# Side-chain swaps in a nanobody directed at a RelE/ParE family toxin

A phenylalanine on a helix, surrounded by charged and polar residues, marked the site examined here. The target was a bacterial type II toxin-antitoxin system RelE/ParE family toxin, and the binder was a 123-residue nanobody (VHH). All structures and binding changes were computed, and none was measured in the laboratory.

Target sequence: MAVKFRDSWLGQFYENDTTHRKTPKNIETALFRKIQILDAANKESDLKAPPGNRYERLIGKLHGWSSVRVNKQYRLIFCWEENIAKSTYLDPHVYRG

Starting binder sequence: ELQLVESGGGLVQAGGSLTVSCAASGFELRKSASGWSRQAPGKERELVAAILFRGTTEYADTVKGRFTISRDNAKNTLYLQMNSLKPEDTAMYYCAAAKLVPAPGEPPEFDYWGQGTQVTVSG

Here is the predicted structure of the unmutated complex.
Amino acid sequence: MAVKFRDSWLGQFYENDTTHRKTPKNIETALFRKIQILDAANKESDLKAPPGNRYERLIGKLHGWSSVRVNKQYRLIFCWEENIAKSTYLDPHVYRG
Amino acid sequence: ELQLVESGGGLVQAGGSLTVSCAASGFELRKSASGWSRQAPGKERELVAAILFRGTTEYADTVKGRFTISRDNAKNTLYLQMNSLKPEDTAMYYCAAAKLVPAPGEPPEFDYWGQGTQVTVSG
């Protein structure tokens, strides 16, 4: 089980407990928690729980990518391959509902 | 295999000091909340001290100023330095850790527990 990052600042945030200017300050705990969920997952269905993850396989321009919700303003986007999240990055996103 | 192993308990006279340790294996303490709870005979378990995500410490009012929690990330070990011990501090002391950092706005919920180390304060 592992997670791999597109952006080095996000990897440093998770692996080295590093604060970076690109990290939105108000989401650090939520962001860390969602990365932990990706890191711990053994199979894609693990990402569907808890329901607050709002796990999706994306369509259109991001076909082949997946997402999980961090909060109402952010998601993590990644490729799910070989039972790990690869090329993971933080993406602004507005959830409805 | 996830394990928490406490050590360092013992008998100490009132006013004395003692340090208890908790070695963790199978996960990294720095990636979660961890802490110490205690349970005296006939009483409910109570949180004594915790280190939260990013290193913030919290203490029960009954131990503030006397106890210091710390974590050595290189050794993956949690410590509780107990000073000015009182007979009321007599209890089984348990190391605990959470699987995940808590959801925003929620207190830590510990998922892993050690078997405990006895601290007995006489006098």
């Amino acid at each position: 089980m592992a997670v791999k990052f597109r952006d080095s600042w996000l990897g440093q945030f998770y692996e080295n407990d590093t604060t970076h200017r690109k990290t939105p300050k108000n989401i650090e705990t939520a962001l860390f928690r969602k990365i932990q969920i990706l890191d711990a997952a053994n199979k894609e269905s693990d990402l569907k729980a808890p329901p607050g993850n709002r796990y999706e396989r994306l369509i259109g321009k991001l076909h082949g990518w997946s997402s999980v919700r961090v909060n109402k303003q952010y998601r993590l986007i990644f490729c799910w391959e070989e039972n790990i999240a690869k090329s993971t990055y933080l993406d602004p996103h507005v959830y409805r509902g | 295999e996830l394990q928490l192993v406490e050590s360092g308990g013992g008998l100490v006279q009132a006013g004395g000091s003692l340090t208890v340790s908790c070695a963790a294996s199978g996960f990294e303490l720095r990636k979660s909340a961890s802490g110490w709870s205690r349970q005296a005979p006939g009483k409910e378990r109570e949180l004594v001290a915790a280190i939260l995500f990013r290193g913030t410490t919290e203490y029960a009012d009954t131990v503030k100023g006397r106890f210091t929690i710390s974590r050595d990330n290189a050794k993956n070990t949690l410590y509780l330095q107990m000073n000015s011990l009182k007979p009321e501090d007599t209890a089984m002391y348990y190391c605990a850790a959470a699987k995940l950092v808590p959801a925003p706005g929620e207190p830590p919920e510990f998922d892993y527990w050690g078997q405990g180390t006895q601290v007995t304060v006489s006098g």

Numbering ran sequentially along each chain, without an antibody scheme. Each trial was compared with the parent sequence, the best design at that point, and a swap was carried forward only where stated.

## Trial 1: K31E

Binder Lys31, in CDR1, formed a salt bridge with target Glu15, lay against Phe32 and hydrogen-bonded to Gln36 through its backbone. The K31E variant was predicted to bind less tightly than the parent sequence. It could not be placed reliably on the target, plausibly because the new carboxylate repelled Glu15.

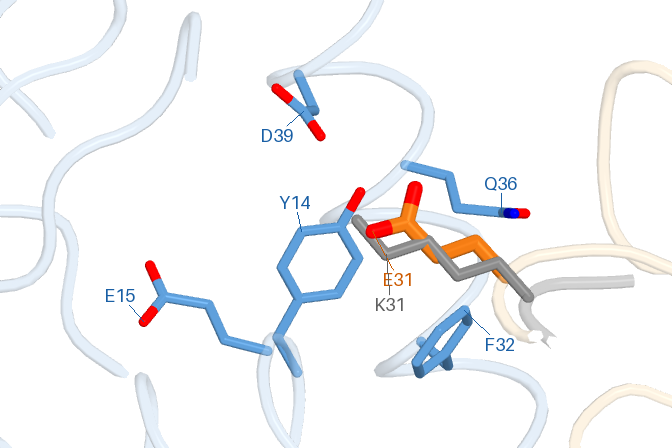
K31E, with the old side chain in gray, the new one in orange, and target residues including Glu15, Phe32 and Gln36 in blue. Throughout, dashed lines are the polar contacts of just the one model drawn; only those that persist from model to model count as bonds in the text.

## Trial 2: V101W

In CDR3, Val101 nestled against target Thr29, Phe32 and Arg33, while its backbone hydrogen-bonded to Arg33 and Gln36. With V101W, the modelled affinity fell. No dependable binding arrangement emerged, suggesting that the indole was too large for this space.

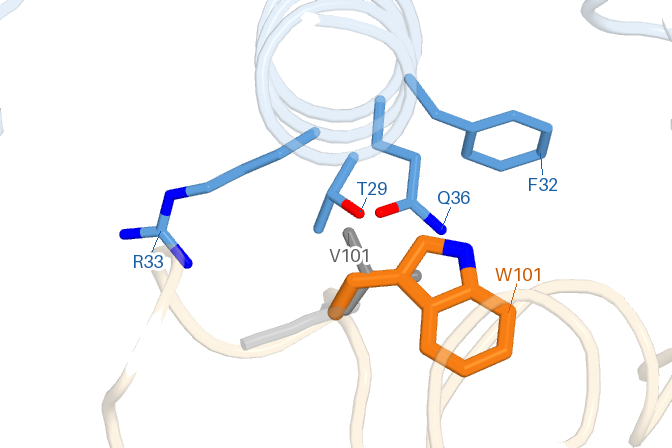
V101W beside target Thr29, Phe32, Arg33 and Gln36.

## Trial 3: V101L

The same valine, seated against the target helix, was swapped for leucine. In this variant, the binder's predicted hold was weaker. Its placement was uncertain, but since leucine is also hydrophobic, the short, beta-branched shape of valine probably mattered.

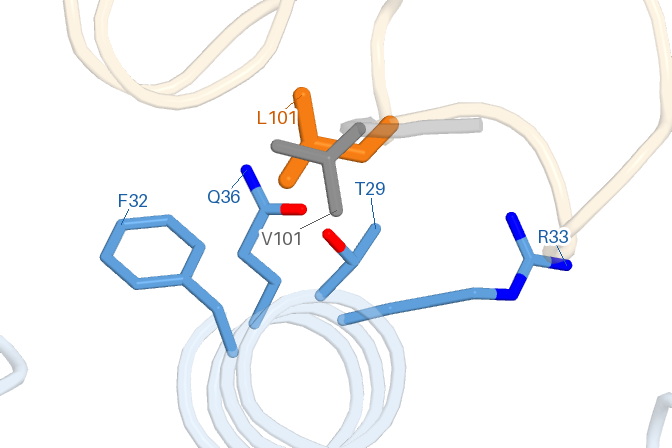
V101L near target Thr29, Phe32, Arg33 and Gln36.

## Trial 4: V101A

V101A trimmed the side chain that had met target Thr29, Phe32 and Arg33. This swap tended to worsen computed binding. The complex was poorly defined, and alanine presumably underfilled a space that leucine and tryptophan crowded.

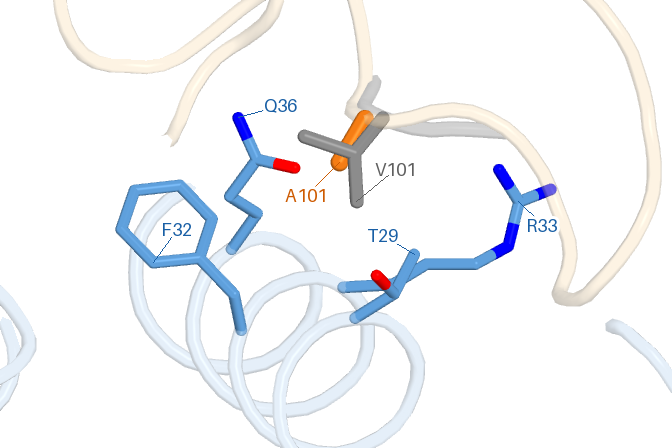
V101A with target Thr29, Phe32, Arg33 and Gln36.

## Trial 5: A103G

Ala103 of CDR3, which only grazed target Arg33, became glycine. The swap was read as a loss for predicted binding. No reliable contacts were available to explain it, although glycine may have loosened the loop.

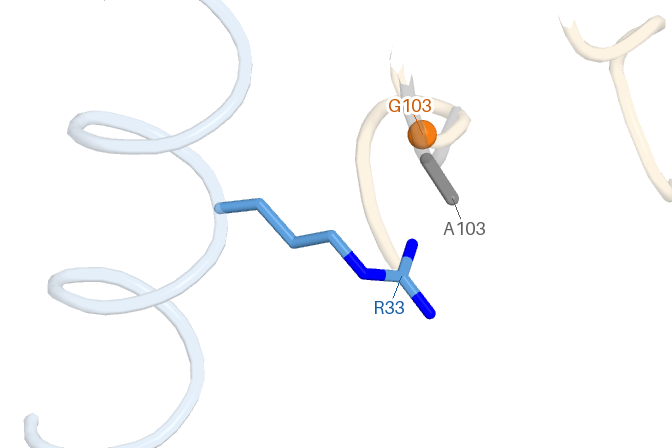
A103G beside target Arg33.

## Trial 6: R54A

Arg54, in CDR2, made salt bridges with target Asp17 and Glu28 and a hydrogen bond to Thr19. The R54A complex was expected to be less tight than that of the parent sequence. The binder found no clear position, probably because a methyl group could not engage this acidic patch.

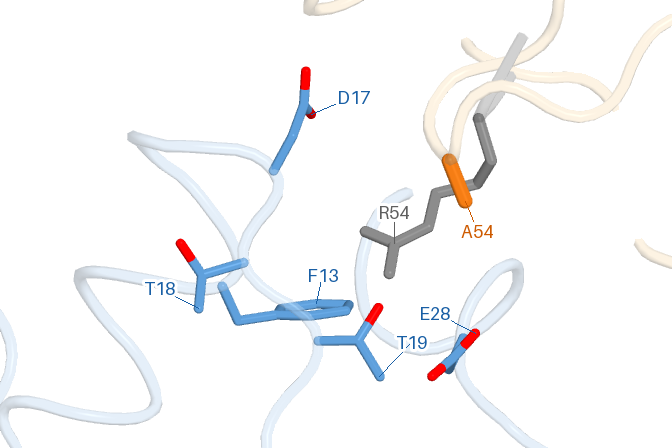
R54A with target Asp17, Thr19 and Glu28.

## Trial 7: A98S

Ala98, in CDR3, had no consistent contact with the target. With A98S, the predicted affinity rose, and the swap was carried forward. Serine made no lasting contact either, although binder Arg30 gained a hydrogen bond to the backbone of target Tyr14. The benefit was presumably indirect.

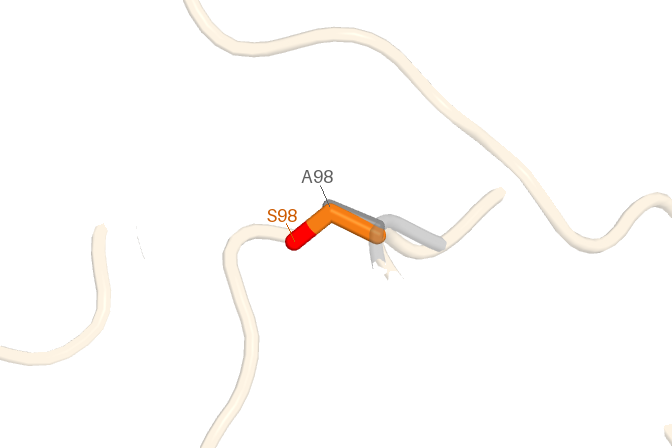
A98S, with no target residue near enough to be drawn.

## Trial 8: L100Y

Leu100 of CDR3 rested on target Arg33 and Gln36. In the L100Y variant, the modelled hold was essentially unchanged. Tyrosine kept both contacts and reached target Ile37, while binder Arg30 lost its packing against target Asp17. The position appeared to accept a ring without needing one.

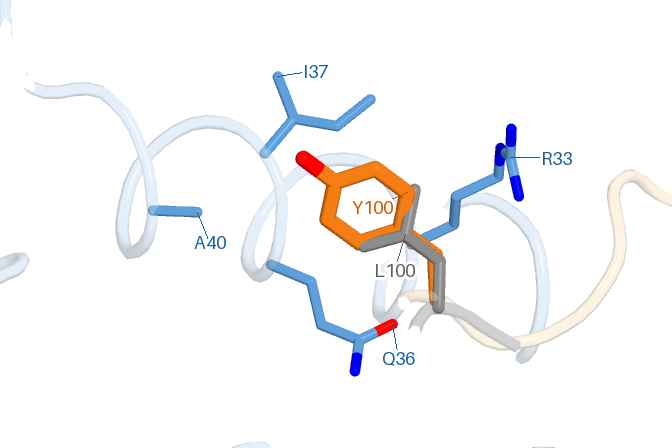
L100Y near target Arg33, Gln36 and Ile37.

## Trial 9: K31Y

K31Y replaced the binder lysine that paired with target Glu15 and touched Phe32 and Gln36. This swap greatly worsened predicted binding. No trustworthy arrangement was found, and together with K31E the result pointed to a need for positive charge here.

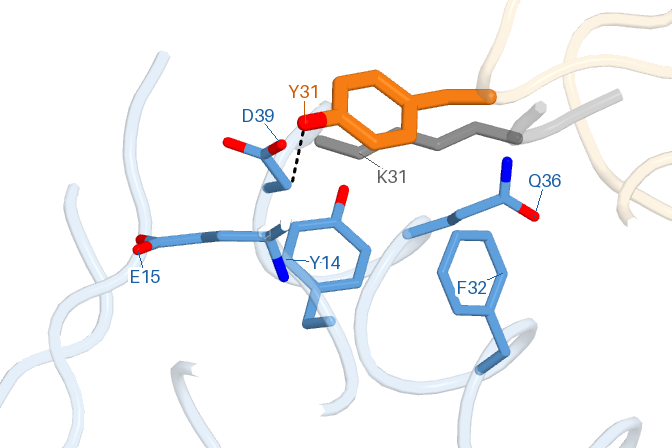
K31Y with target Glu15, Phe32 and Gln36.

## Trial 10: P102Y

Pro102, in CDR3, only brushed target Thr29 and Arg33. P102Y amounted to a large gain in computed binding and joined A98S in the parent sequence. Tyrosine itself remained at the margin, but binder Glu106 gained a salt bridge with target Arg33. Binder Ala103 shifted from target Arg33 to Thr29, and binder Pro104 left target Ala30. Removing the backbone constraint of proline may have let the loop settle differently.

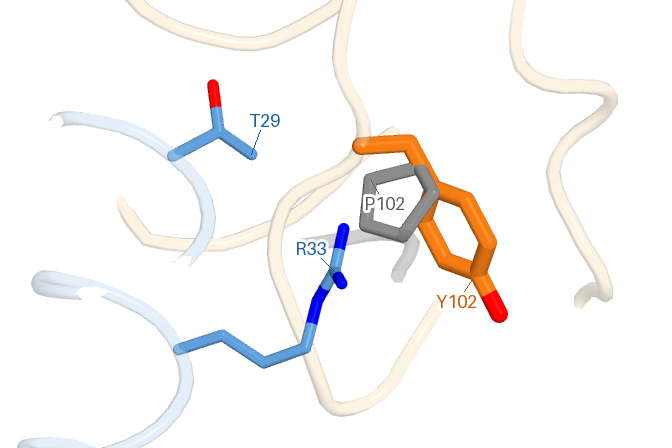
P102Y beside target Thr29 and Arg33.

## Trial 11: R54L

Binder Arg54 now lay against target Asp17, hydrogen-bonded to Thr19 and the Thr18 backbone, and paired with Glu28. The R54L variant was predicted to bind less tightly than the parent sequence. Leucine merely leaned on target Glu28, so hydrophobic bulk seemed a poor substitute for charge and hydrogen bonds.

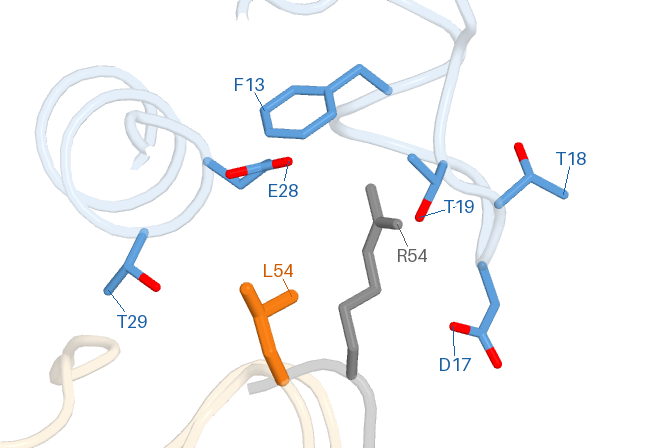
R54L with target Asp17, Thr18, Thr19 and Glu28.

## Trial 12: L100F

Binder Leu100 still rested on target Arg33 and Gln36. With L100F, the computed affinity stayed about where it was. Like tyrosine, phenylalanine added a contact with target Ile37 that apparently contributed little.

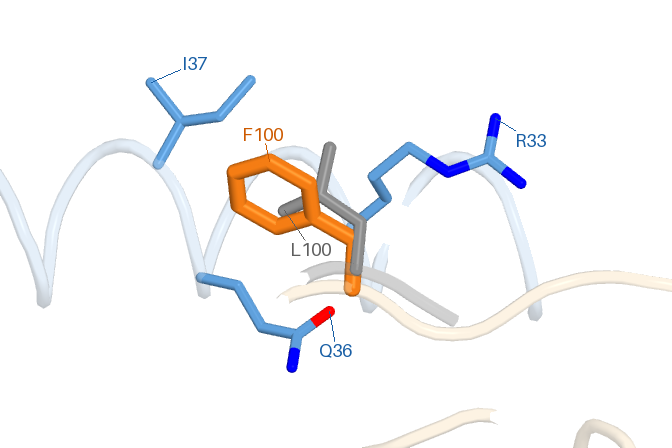
L100F near target Arg33, Gln36 and Ile37.

## Trial 13: A103G

A103G was tried again, with binder Ala103 now sitting against target Thr29. The predicted hold was about the same. Glycine scarcely reached Thr29, and binder Arg30 lost packing against target Glu15 and Asp17. However, binder Arg54 gained a salt bridge with Asp17, and the binder's own Glu28 moved away from the like-charged Glu15. These changes may have cancelled, and the contrast with trial 5 suggested a dependence on the surrounding loop.

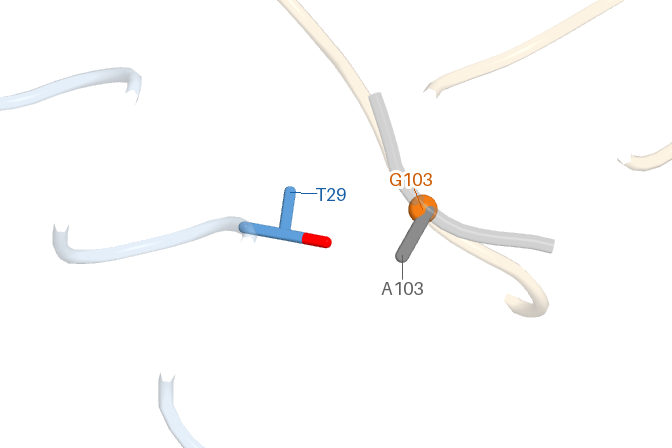
A103G beside target Thr29.

## Trial 14: R30S

Arg30 of CDR1 hydrogen-bonded to the backbone of target Tyr14 and Glu15, lay along Glu15 and Asp17, and formed a salt bridge with Asp17. R30S sharply worsened modelled binding. Serine kept no consistent contact, and binder Lys31 lost its Glu15 salt bridge and Tyr14 packing, although binder Arg54 paired with Asp17. Serine was probably too short to support CDR1 against the target.

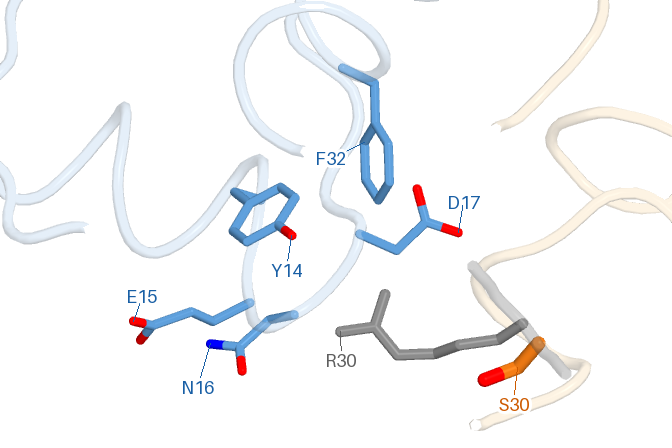
R30S with target Tyr14, Glu15 and Asp17.

## Trial 15: R30W

R30W replaced the same arginine, with its bonds to target Tyr14, Glu15 and Asp17. The swap counted as a gain for predicted binding and was carried forward. Tryptophan spread across target Glu15, Asn16, Asp17 and Phe32. Asp17 gained a salt bridge from binder Arg54 and a hydrogen bond from framework Asn73, although Arg54 released target Thr19. Broad packing seemed able to replace the charge at position 30 while other residues satisfied Asp17.

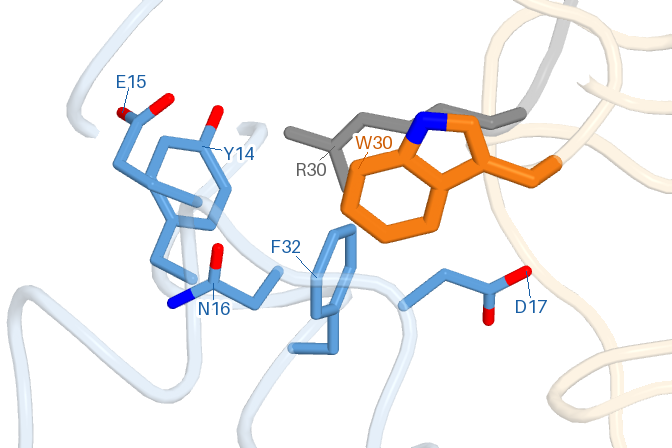
R30W with target Glu15, Asn16, Asp17 and Phe32.

## Trial 16: W30H

Binder Trp30, which spanned target Glu15 to Asp17 and reached Phe32, became histidine. The variant was expected to bind far less tightly than the parent sequence. Histidine held no lasting contact, binder Lys31 left Phe32, and binder Asn73 lost its bond to Asp17. The smaller ring probably lacked the reach shared by arginine and tryptophan.

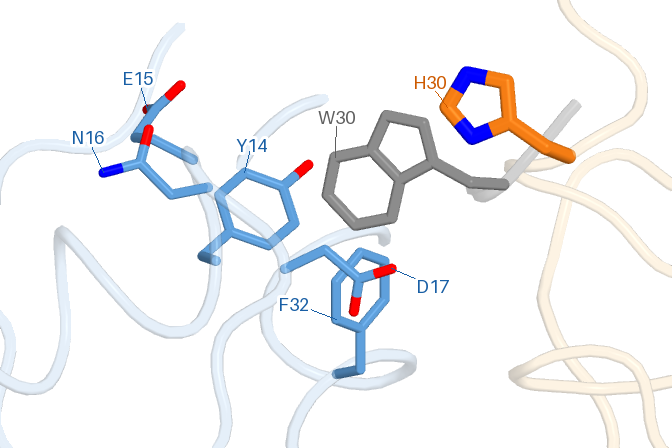
W30H near target Glu15, Asn16, Asp17 and Phe32.

## Trial 17: E106S

Glu106 of CDR3 carried the salt bridge to target Arg33 that had appeared with P102Y. With E106S, the predicted affinity fell steeply. The binder could no longer be positioned with confidence, consistent with this charge pair anchoring the loop.

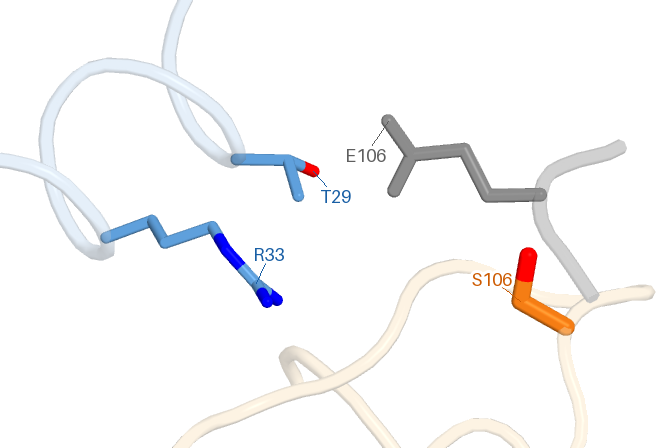
E106S beside target Thr29 and Arg33.

## Trial 18: R54N

Binder Arg54 now paired with target Asp17, lay against Thr18 and hydrogen-bonded to the backbone of Asn16 and Thr18. In the R54N variant, the computed hold was far weaker. Asparagine made no persistent contact. Like alanine and leucine, it presumably lacked the length and charge suited to this target loop.

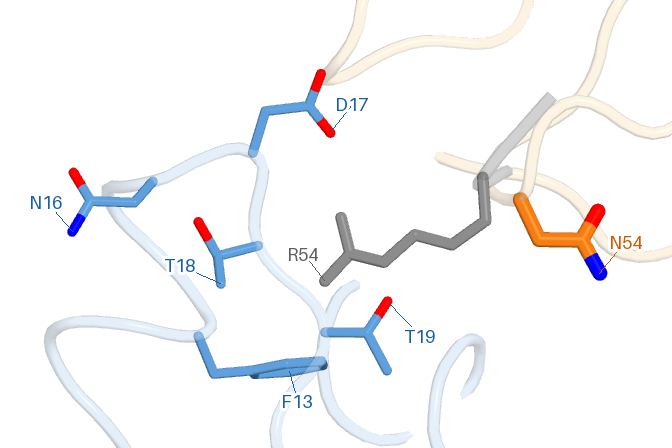
R54N with target Asn16, Asp17 and Thr18.

## Trial 19: F53V

Phe53, in CDR2, pressed against target Glu28, Thr29 and Phe32. F53V severely worsened predicted binding. No dependable complex emerged, and valine was likely too small to replace the aromatic ring beside Phe32.

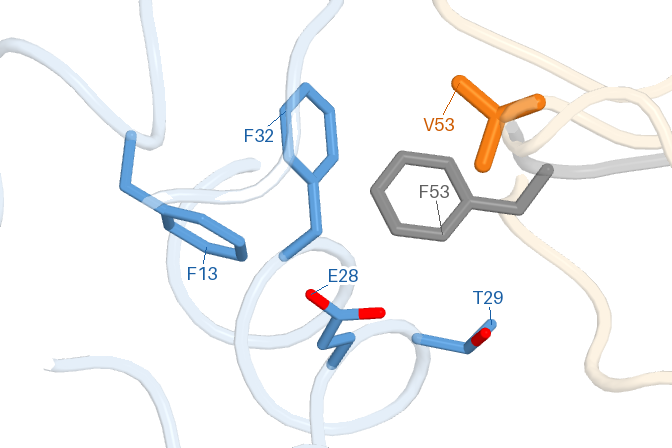
F53V laid onto the pose of the parent sequence, with target Glu28, Thr29 and Phe32.

## The resulting design

The best design combined R30W, A98S and P102Y. It was predicted to bind far better than the starting nanobody, with moderate confidence in the modelled interface.

Final binder sequence: ELQLVESGGGLVQAGGSLTVSCAASGFELWKSASGWSRQAPGKERELVAAILFRGTTEYADTVKGRFTISRDNAKNTLYLQMNSLKPEDTAMYYCAASKLVYAPGEPPEFDYWGQGTQVTVSG

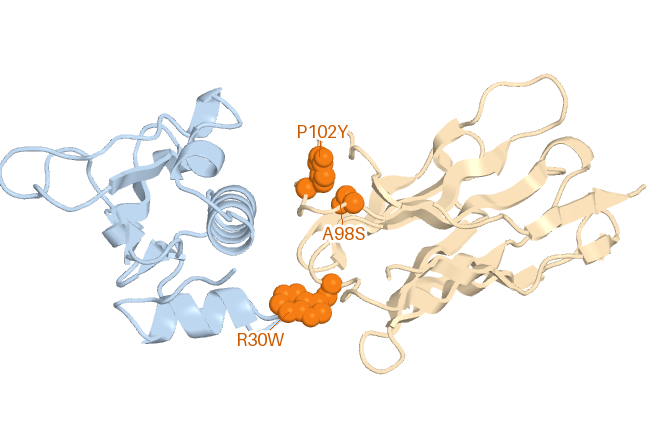
The whole final complex, with the target in pale blue, the binder in pale orange and the side chains that differ from the start as orange spheres.

## What the predictions favored

Along the target helix, the predictions favored an aromatic ring at binder position 53 and a compact valine at 101, both against target Phe32, with glutamate at 106 opposite target Arg33. Tyrosine at 102 and serine at 98 appeared to help indirectly, while position 100 accepted leucine, phenylalanine or tyrosine.

On the acidic side of the site, they favored lysine at binder position 31 for target Glu15 and arginine at 54 for the loop around target Asp17, which framework Arg71 and Asn73 also engaged. Position 30 called for a large side chain with long reach, tryptophan ahead of arginine.

The swaps to avoid were those that removed the charge at 31, 54 or 106, shortened the side chain at 30 or 53, or changed its size at 101. Glycine at 103 was at best neutral for predicted binding.